Sequence changes in a nanobody modelled against a Paenibacillus carbonate dehydratase

The target is carbonate dehydratase from an unclassified Paenibacillus.

Target sequence (possibly one domain of the protein): MMDMRQQKKVLLLTGLHHEMEPEIYEVIPIKPDSMVTLRVAGPLIAHRYGDLMRTILLLVYGQDIEEIYVVGVHERHYITDDTPTLYDHLHKNVELRDKMQIINYLLSSNQIDFPNMSLQEWLSDGKSVQESVQQSVDMLSNHPLVPSDVRIHGLFLNEDREIVELG

Starting nanobody, numbered sequentially along the chain: QVQLVESGGGLVQAGGSLRLSCGASGTSDIFNAMGWYRQASGKQRELVASIYPYDRQYYADSVKGRFTISRDNAKNTVYLQMNSLKPEDTAVYYCKAVLIRGGSPYQYWGQGTQVTVSS

Computed backbone of the complex, before any changes:
């Protein structure tokens, strides 16, 4: 019980829909159980000063993170043609229609917290996984509180199951 | 320049065995990962087996118990022992190796070797 604090040097930011695909372990040099893993929609850091970025900063400084891997898997590998989006599910429910309109208005009215964001975009229907990985890498690379010596890697398993580094 | 060269492919009867080899040249560094992919005609390339860091191995469900991956780091060579071959194993088999430098992955592919399993 005494050695409870294992200091982890690697942060993995990945999406909700997949276990870590086996091809991705070829390109990450660290044992999976030695990484701090965050699983989030996208994976997308949507806001420079939002809750996800705050969580990442707390981990980076609290665990002395040296490397961040942002990892995405092409939608073809987990979405079938018949898989409805969350927005589609909600849109089919007549009882939610008025609520969705109000929420969409509230999102559009709060340009500071949600610039140029519709309800559909907020639910992530508007970005590909590749775009989400790229945006998240850009967000981390350009963040004033992310230490300059933290290495940031975008990795994307493409439609052909090849690993592409995004930068 | 790094080059990967596969060998050991060929024609074999169902139930037979083959051993694929893939030698790397052009570097003295030990690869972070080495593995085998295959692509059957008209299908997507799929990962068959890999050796990861810390002696972790991966096998596709379709080959578990029949195929064994191993590597010899002194020779920069990876092997795939394929036993109890089935016609469904017919494909071009590609060697892949990954070298990590400065945190960046460099991915290398061989030219492929044909494995044909007749019924």
């Amino acid at each position: 019980m005494m050695d409870m604090r294992q200091q982890k040097k690697v942060l993995l930011l990945t999406g909700l829909h997949h276990e870590m695909e086996p091809e991705i372990y070829e390109v990450i040099p660290i044992k999976p159980d030695s990484m701090v893993t965050l699983r989030v929609a996208g994976p997308l850091i949507a806001h420079r000063y939002g809750d996800l970025m705050r969580t990442i900063l707390l981990l980076v400084y609290g665990q002395d993170i040296e490397e961040i891997y942002v990892v995405g898997v092409h939608e073809r590998h987990y979405i079938t043609d018949d898989t409805p989006t969350l927005y589609d599910h909600l849109h089919k429910n007549v009882e939610l229609r008025d609520k969705m309109q109000i929420i969409n208005y509230l999102l559009s009215s709060n340009q500071i917290d949600f610039p140029n964001m519709s309800l559909q975009e907020w639910l992530s229907d508007g970005k590909s996984v590749q775009e989400s990985v790229q945006q998240s890498v850009d967000m981390l690379s350009n963040h004033p509180l992310v230490p300059s010596d933290v290495r940031i890697h975008g990795l994307f398993l493409n439609e052909d199951r090849e690993i592409v580094e995004l930068g | 320049q790094v080059q990967l060269v596969e060998s050991g492919g060929g024609l074999v009867q169902a139930g037979g065995s083959l051993r694929l080899s893939c030698g790397a040249s052009g570097t003295s560094d030990i690869f972070n990962a080495m593995g085998w992919y295959r692509q059957a005609s008209g299908k997507q390339r799929e990962l068959v087996a890999s050796i990861y860091p810390y002696d972790r191995q991966y096998y596709a469900d379709s080959v578990k118990g029949r195929f064994t991956i191993s590597r010899d780091n002194a020779k920069n060579t990876v092997y795939l022992q394929m036993n109890s071959l089935k016609p469904e194993d017919t494909a071009v088999y590609y060697c892949k190796a990954v070298l990590i430098r400065g945190g960046s992955p460099y991915q290398y592919w061989g030219q492929g070797t044909q494995v044909t399993v007749s019924s």

Nothing was assayed; all structures and effects on binding are a model's predictions.

Design 1. With Y58V installed, the nanobody is predicted to be an inferior binder. Its Tyr58, in CDR2, rests against Pro22 in a target helix. The valine variant cannot be placed reliably, so its contacts are unknown, but a short, branched side chain may fail to reach the proline. The starting design remains the parent sequence.

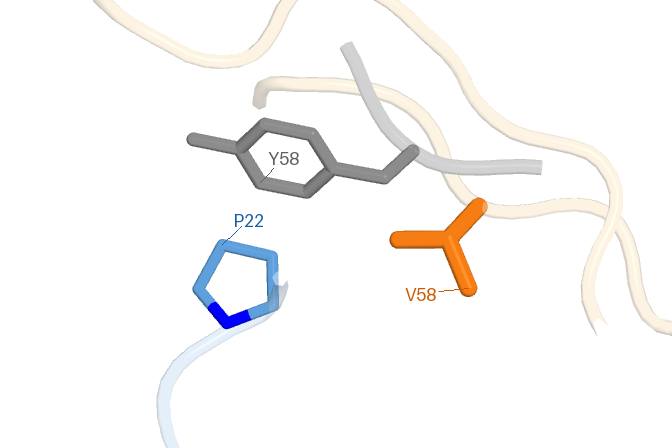
Y58V beside target Pro22, with the old side chain in gray, the new one in orange and the target in blue. These views use one predicted model apiece and draw its polar contacts as dashes; a bond that most other predictions lack is treated as absent in the text.

Design 2. On this prediction, S104R would make binding essentially no different. Ser104, in the binder's CDR3, only grazes His153 and Glu165 in the target's strands, whereas arginine lies against Glu165 and forms a salt bridge with it. The charge pairing may merely repay the cost of desolvating and ordering a long side chain. Serine is kept.

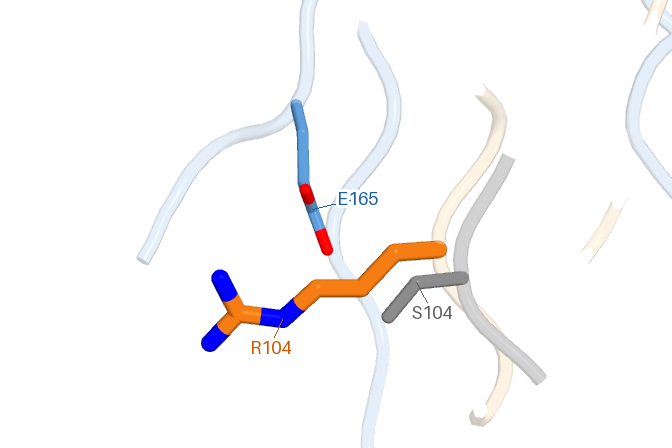
S104R with target Glu165.

Design 3. G103T is a predicted loss for binding. The backbone of Gly103, in the binder's CDR3, hydrogen-bonds to target His153. Threonine loses that bond and makes only glancing contact with target Arg151 and His153. A β-branched residue probably restricts a loop shape that glycine adopts easily, and the change is dropped.

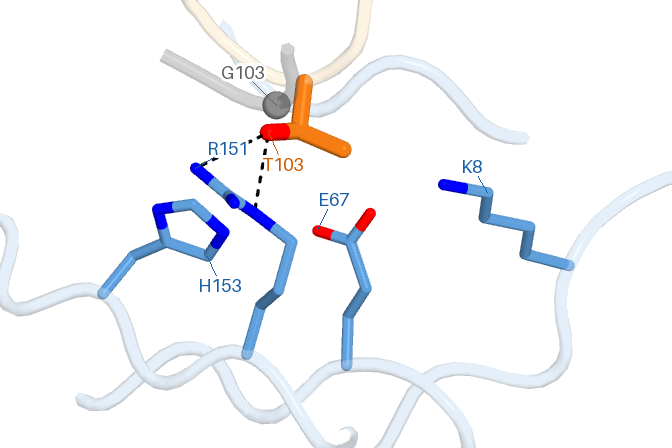
G103T with target Lys8, Glu67, Arg151 and His153.

Design 4. If G102S is made, the binder is expected to bind the target about equally well. Gly102 in CDR3 just brushes target Arg151, and serine finds no lasting partner. Binder Ile100 also loses its contact with target Val27, at little apparent cost. The parent sequence stands.

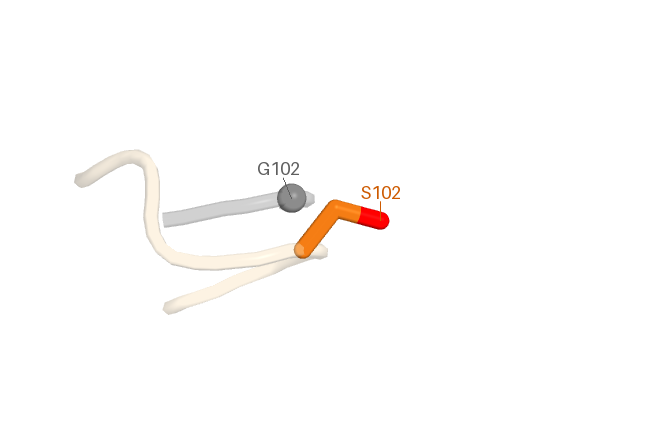
G102S, with no target residue near enough to be drawn.

Design 5. According to the prediction, the Q57I variant binds the target better than the parent sequence. Neither glutamine nor isoleucine at this CDR2 position makes sustained contact with the target. Elsewhere, binder Ser50 now lies against target Glu26, and binder Tyr54 hydrogen-bonds to the backbone of target Pro29. Binder Val98 loses contact with Glu26, and the bond from binder Gly103 to target His153 disappears. The benefit seems indirect, perhaps because isoleucine favors an extended backbone that helps position CDR2. This variant becomes the parent sequence.

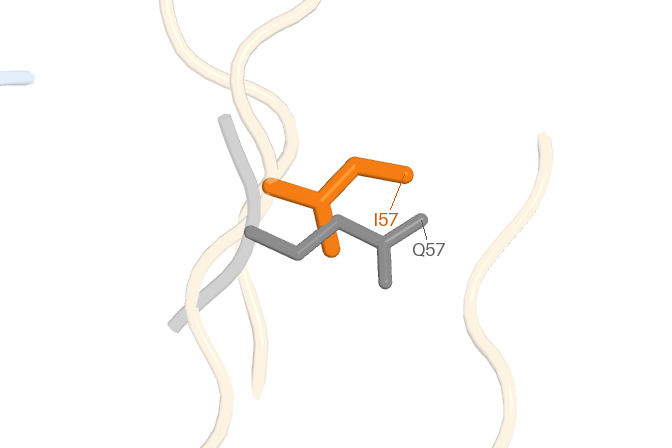
Q57I, with no target residue close enough to appear.

Design 6. With Y58M installed, the nanobody is expected to be a poorer binder. Methionine keeps the contact with target Pro22 and reaches Tyr25. Binder Arg56 also meets Tyr25, while binder Lys96 and Val98 settle against target Glu26. The framework, however, loses the Gln44 hydrogen bond to the backbone of target Glu159, the Arg45 salt bridge to target Glu162 and the Leu47 contact with target Glu23. Replacing the rigid ring may shift the whole binder, so Tyr58 stays.

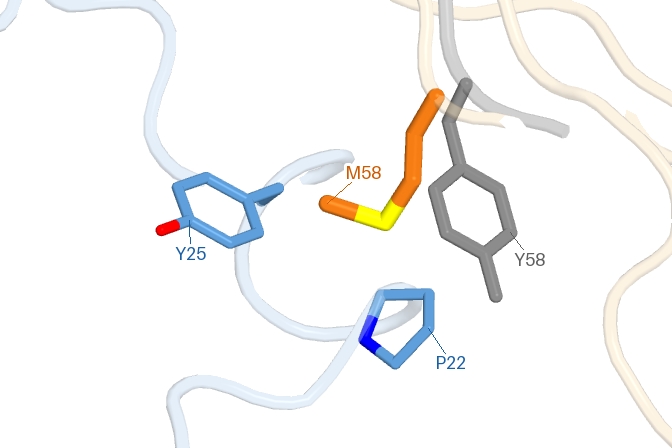
Y58M with target Pro22 and Tyr25.

Design 7. On this prediction, Y58R would make binding weaker. Arginine still touches target Pro22 and adds a hydrogen bond to the backbone of target Met20. As with methionine, binder Lys96 and Val98 gain contact with target Glu26, while the same framework interactions of Gln44, Arg45 and Leu47 are lost. Touching Pro22 is apparently not enough, and the flat aromatic face may be what matters. The change is not kept.

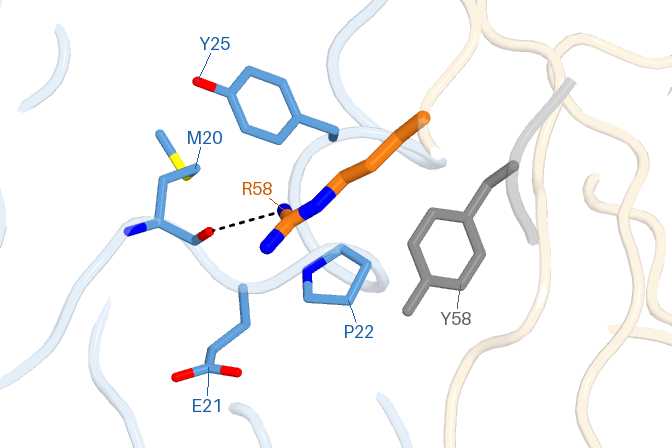
Y58R with target Met20, Glu21, Pro22 and Tyr25.

Design 8. Y52F is a computed gain for binding. Tyr52, in the binder's CDR2, lies against target Pro22, Tyr25 and Glu26 and hydrogen-bonds to the Pro22 backbone. Phenylalanine gives up the bond but keeps the packing. In CDR3, Ile100 gains contact with target Ile28, Pro105 meets target Leu155, and the Gly103 backbone hydrogen-bonds to target Tyr69. Binder Tyr54 loses its bond to target Pro29, and binder Arg56 leaves target Pro32. Removing the hydroxyl may let the ring, and the binder with it, settle more favorably. The parent sequence now carries Q57I/Y52F.

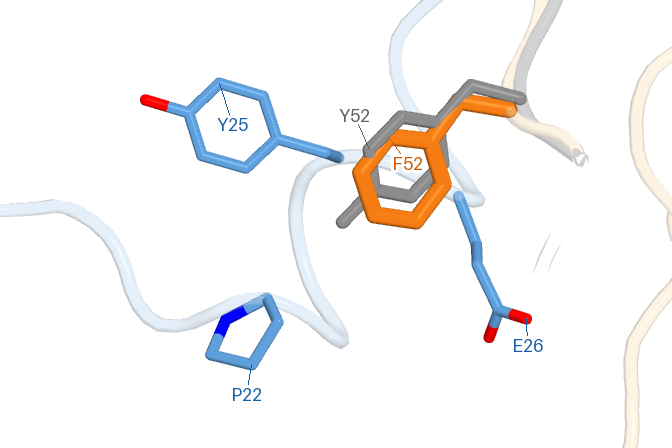
Y52F with target Pro22, Tyr25 and Glu26.

Design 9. If Y54W is made, the binder is predicted to bind the target better. Tyr54 in CDR2 contacts Pro29, Ile30 and Lys31 in a target loop. Tryptophan leaves Pro29, keeps Ile30 and Lys31, and extends to target Tyr25, Ile28 and Pro32. The larger indole probably covers more of this largely nonpolar patch, spanning the loop and the adjoining helical residues. The parent sequence becomes Q57I/Y52F/Y54W.

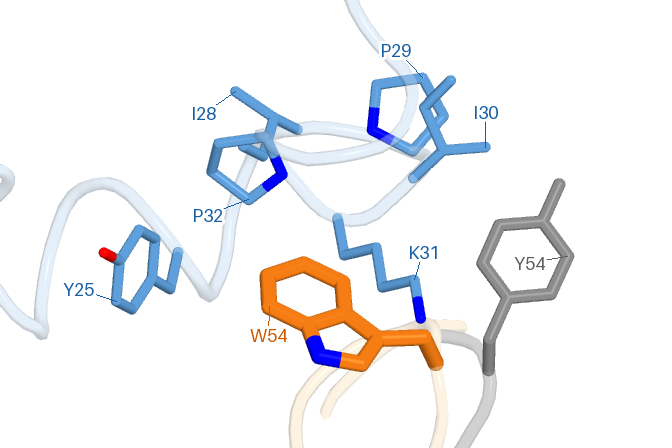
Y54W with target Tyr25, Ile28, Pro29, Ile30, Lys31 and Pro32.

Design 10. According to the prediction, the F52Y variant binds the target less well than the parent sequence. The restored hydroxyl again hydrogen-bonds to the backbone of target Pro22, but the ring now packs only against target Tyr25 and Glu26. Binder Trp54 and Ile100 both lose target Ile28, and binder Gln44 loses target Asp160. This agrees with design 8 and suggests that the bond comes at the expense of the wider fit. Phe52 is retained.

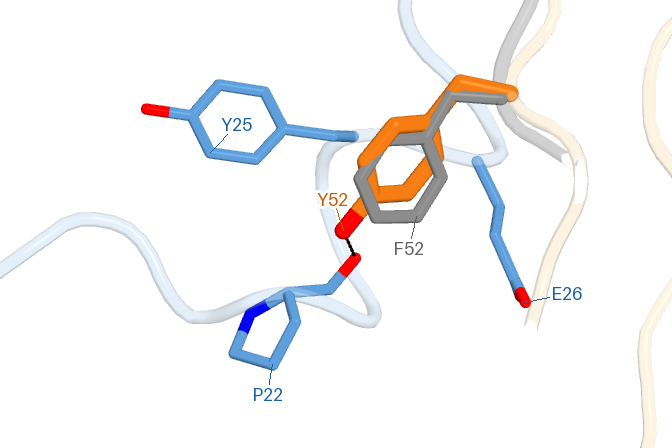
F52Y with target Pro22, Tyr25 and Glu26.

Design 11. With G102F installed, the nanobody is modelled as a roughly equivalent binder. In the current parent sequence, the backbone of Gly102 hydrogen-bonds to target Arg151. Phenylalanine replaces that bond with packing against the same arginine, an exchange that appears about even. Glycine is kept.

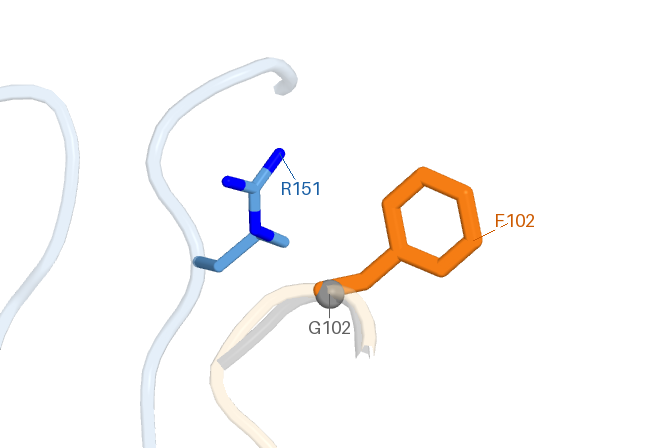
G102F with target Arg151.

Design 12. On this prediction, G102H would leave binding much the same. Histidine both preserves the backbone hydrogen bond to target Arg151 and lies against that residue, yet the added contact brings no clear benefit. Together with the serine and phenylalanine results, this suggests a tolerant position where the side chain contributes little. The parent sequence is unchanged.

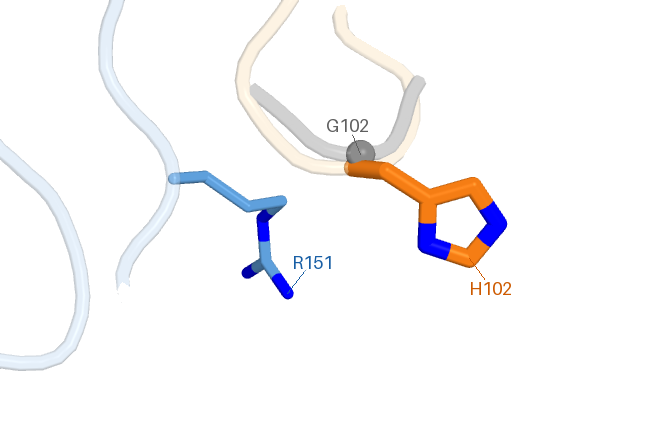
G102H with target Arg151.

Design 13. S50T is predicted to be binding-neutral. Ser50, in the binder's CDR2, touches target Glu26 and hydrogen-bonds to it, and threonine does both as well. The shared hydroxyl is probably the useful feature, with the extra methyl group accommodated but adding little. Serine stays.

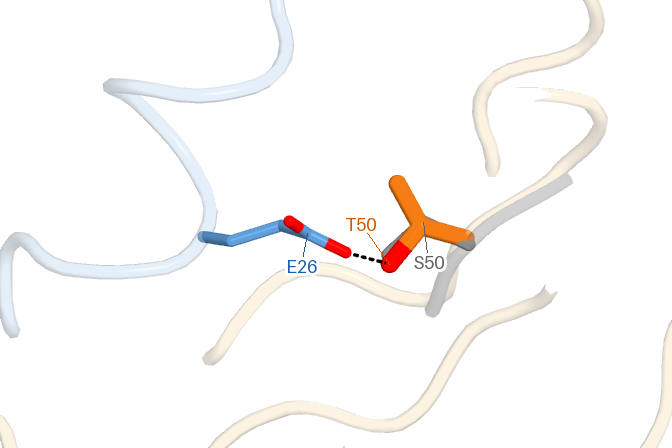
S50T with target Glu26.

Design 14. If F52I is made, the binder is expected to bind the target worse. Isoleucine maintains contact with target Tyr25 and Glu26 but no longer reaches Pro22. Hydrophobicity alone therefore seems insufficient, and the tyrosine and isoleucine results together point to a flat ring without a polar tip. Phe52 again remains.

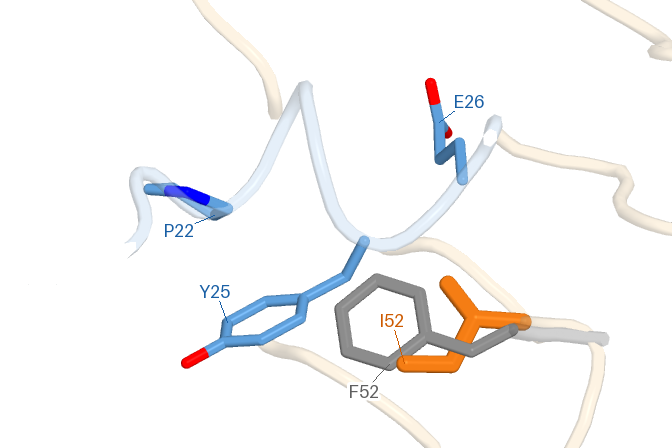
F52I with target Pro22, Tyr25 and Glu26.

Design 15. According to the prediction, the A33V variant binds the target far worse than the parent sequence. Ala33, in the binder's CDR1, sits against target Glu26, which binder Tyr37, Ser50 and Lys96 also engage through polar interactions. The model finds no dependable arrangement for the variant complex, so any explanation is tentative, but valine may crowd this closely surrounded glutamate. The change is discarded.

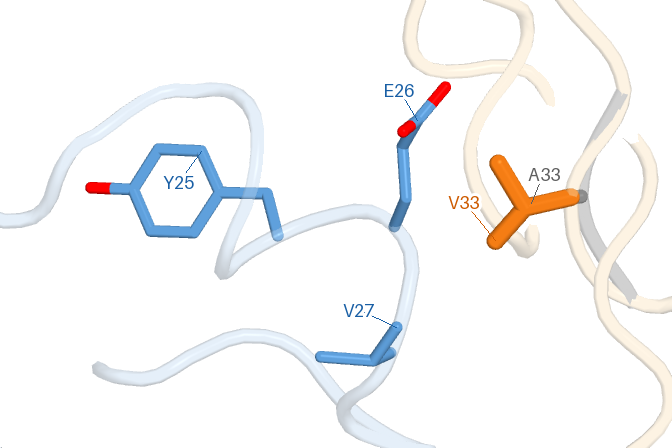
A33V, overlaid on the pose of the parent sequence, with target Tyr25, Glu26 and Val27.

Design 16. With Y58K installed, the nanobody is predicted to be a far inferior binder. Lysine loses the tyrosine's contact with target Pro22 and forms no stable replacement. In the framework, Gln44 parts from target Asp160 and Leu47 from target Glu23. A flexible, charged chain seems a poor substitute for a ring against proline, in keeping with the other replacements here. Tyr58 is kept.

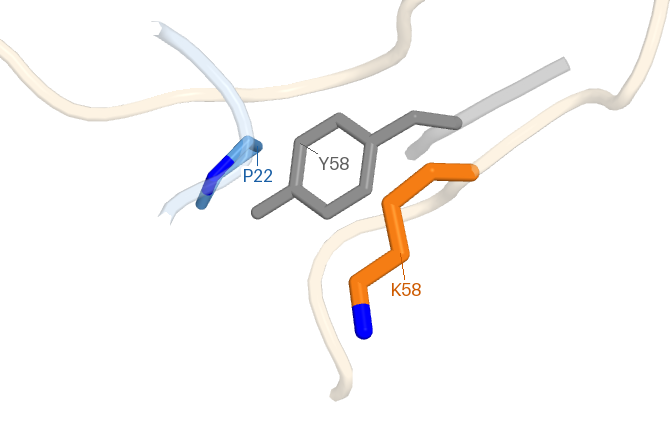
Y58K with target Pro22.

The best design overall is design 9, Q57I/Y52F/Y54W, whose changes all lie in CDR2. It has a confidently modelled interface and is predicted to bind far better than the starting nanobody.

Final sequence: QVQLVESGGGLVQAGGSLRLSCGASGTSDIFNAMGWYRQASGKQRELVASIFPWDRIYYADSVKGRFTISRDNAKNTVYLQMNSLKPEDTAVYYCKAVLIRGGSPYQYWGQGTQVTVSS

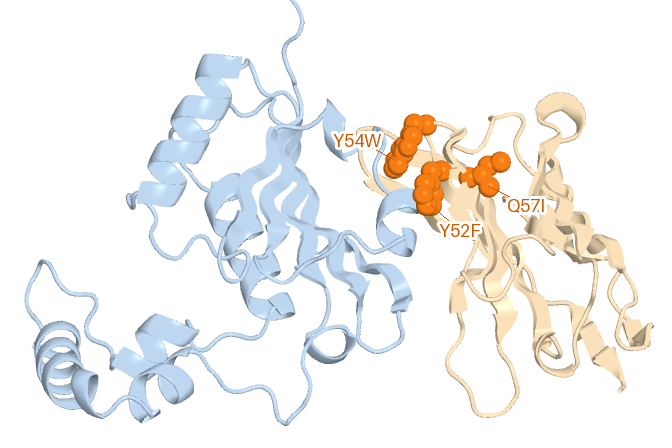
The final complex, with the target in pale blue, the binder in pale orange and side chains that differ from the start as orange spheres.

The predictions favor a binder built around the target segment from Pro22 to Pro32. Target Glu26 is central, receiving hydrogen bonds from binder Tyr37 and Ser50 and a salt bridge from Lys96. Beside it, position 33 favors small alanine, while position 50 accepts serine or threonine. The neighboring target surface favors aromatic side chains: Tyr58 against Pro22, Phe52 across Pro22, Tyr25 and Glu26, and Trp54 over Tyr25, Ile28 and Ile30 to Pro32. Isoleucine is preferred to glutamine at binder position 57, apparently for indirect reasons.

Around this core, binder Val98, Ile100 and Pro105 cover target Val27, other CDR3 residues hydrogen-bond to the target's strands, and framework Gln44 and Arg45 engage target Glu159 and Glu162. Of the CDR3 positions varied, 103 favors glycine over threonine, whereas larger side chains at 102 or 104 bring no predicted gain. The changes to avoid are valine at 33, the non-aromatic replacements tried at 52 and 58, and a hydroxyl on the ring at 52. Throughout, an added hydrogen bond or salt bridge appears to count for less than preserving the fit of the whole interface.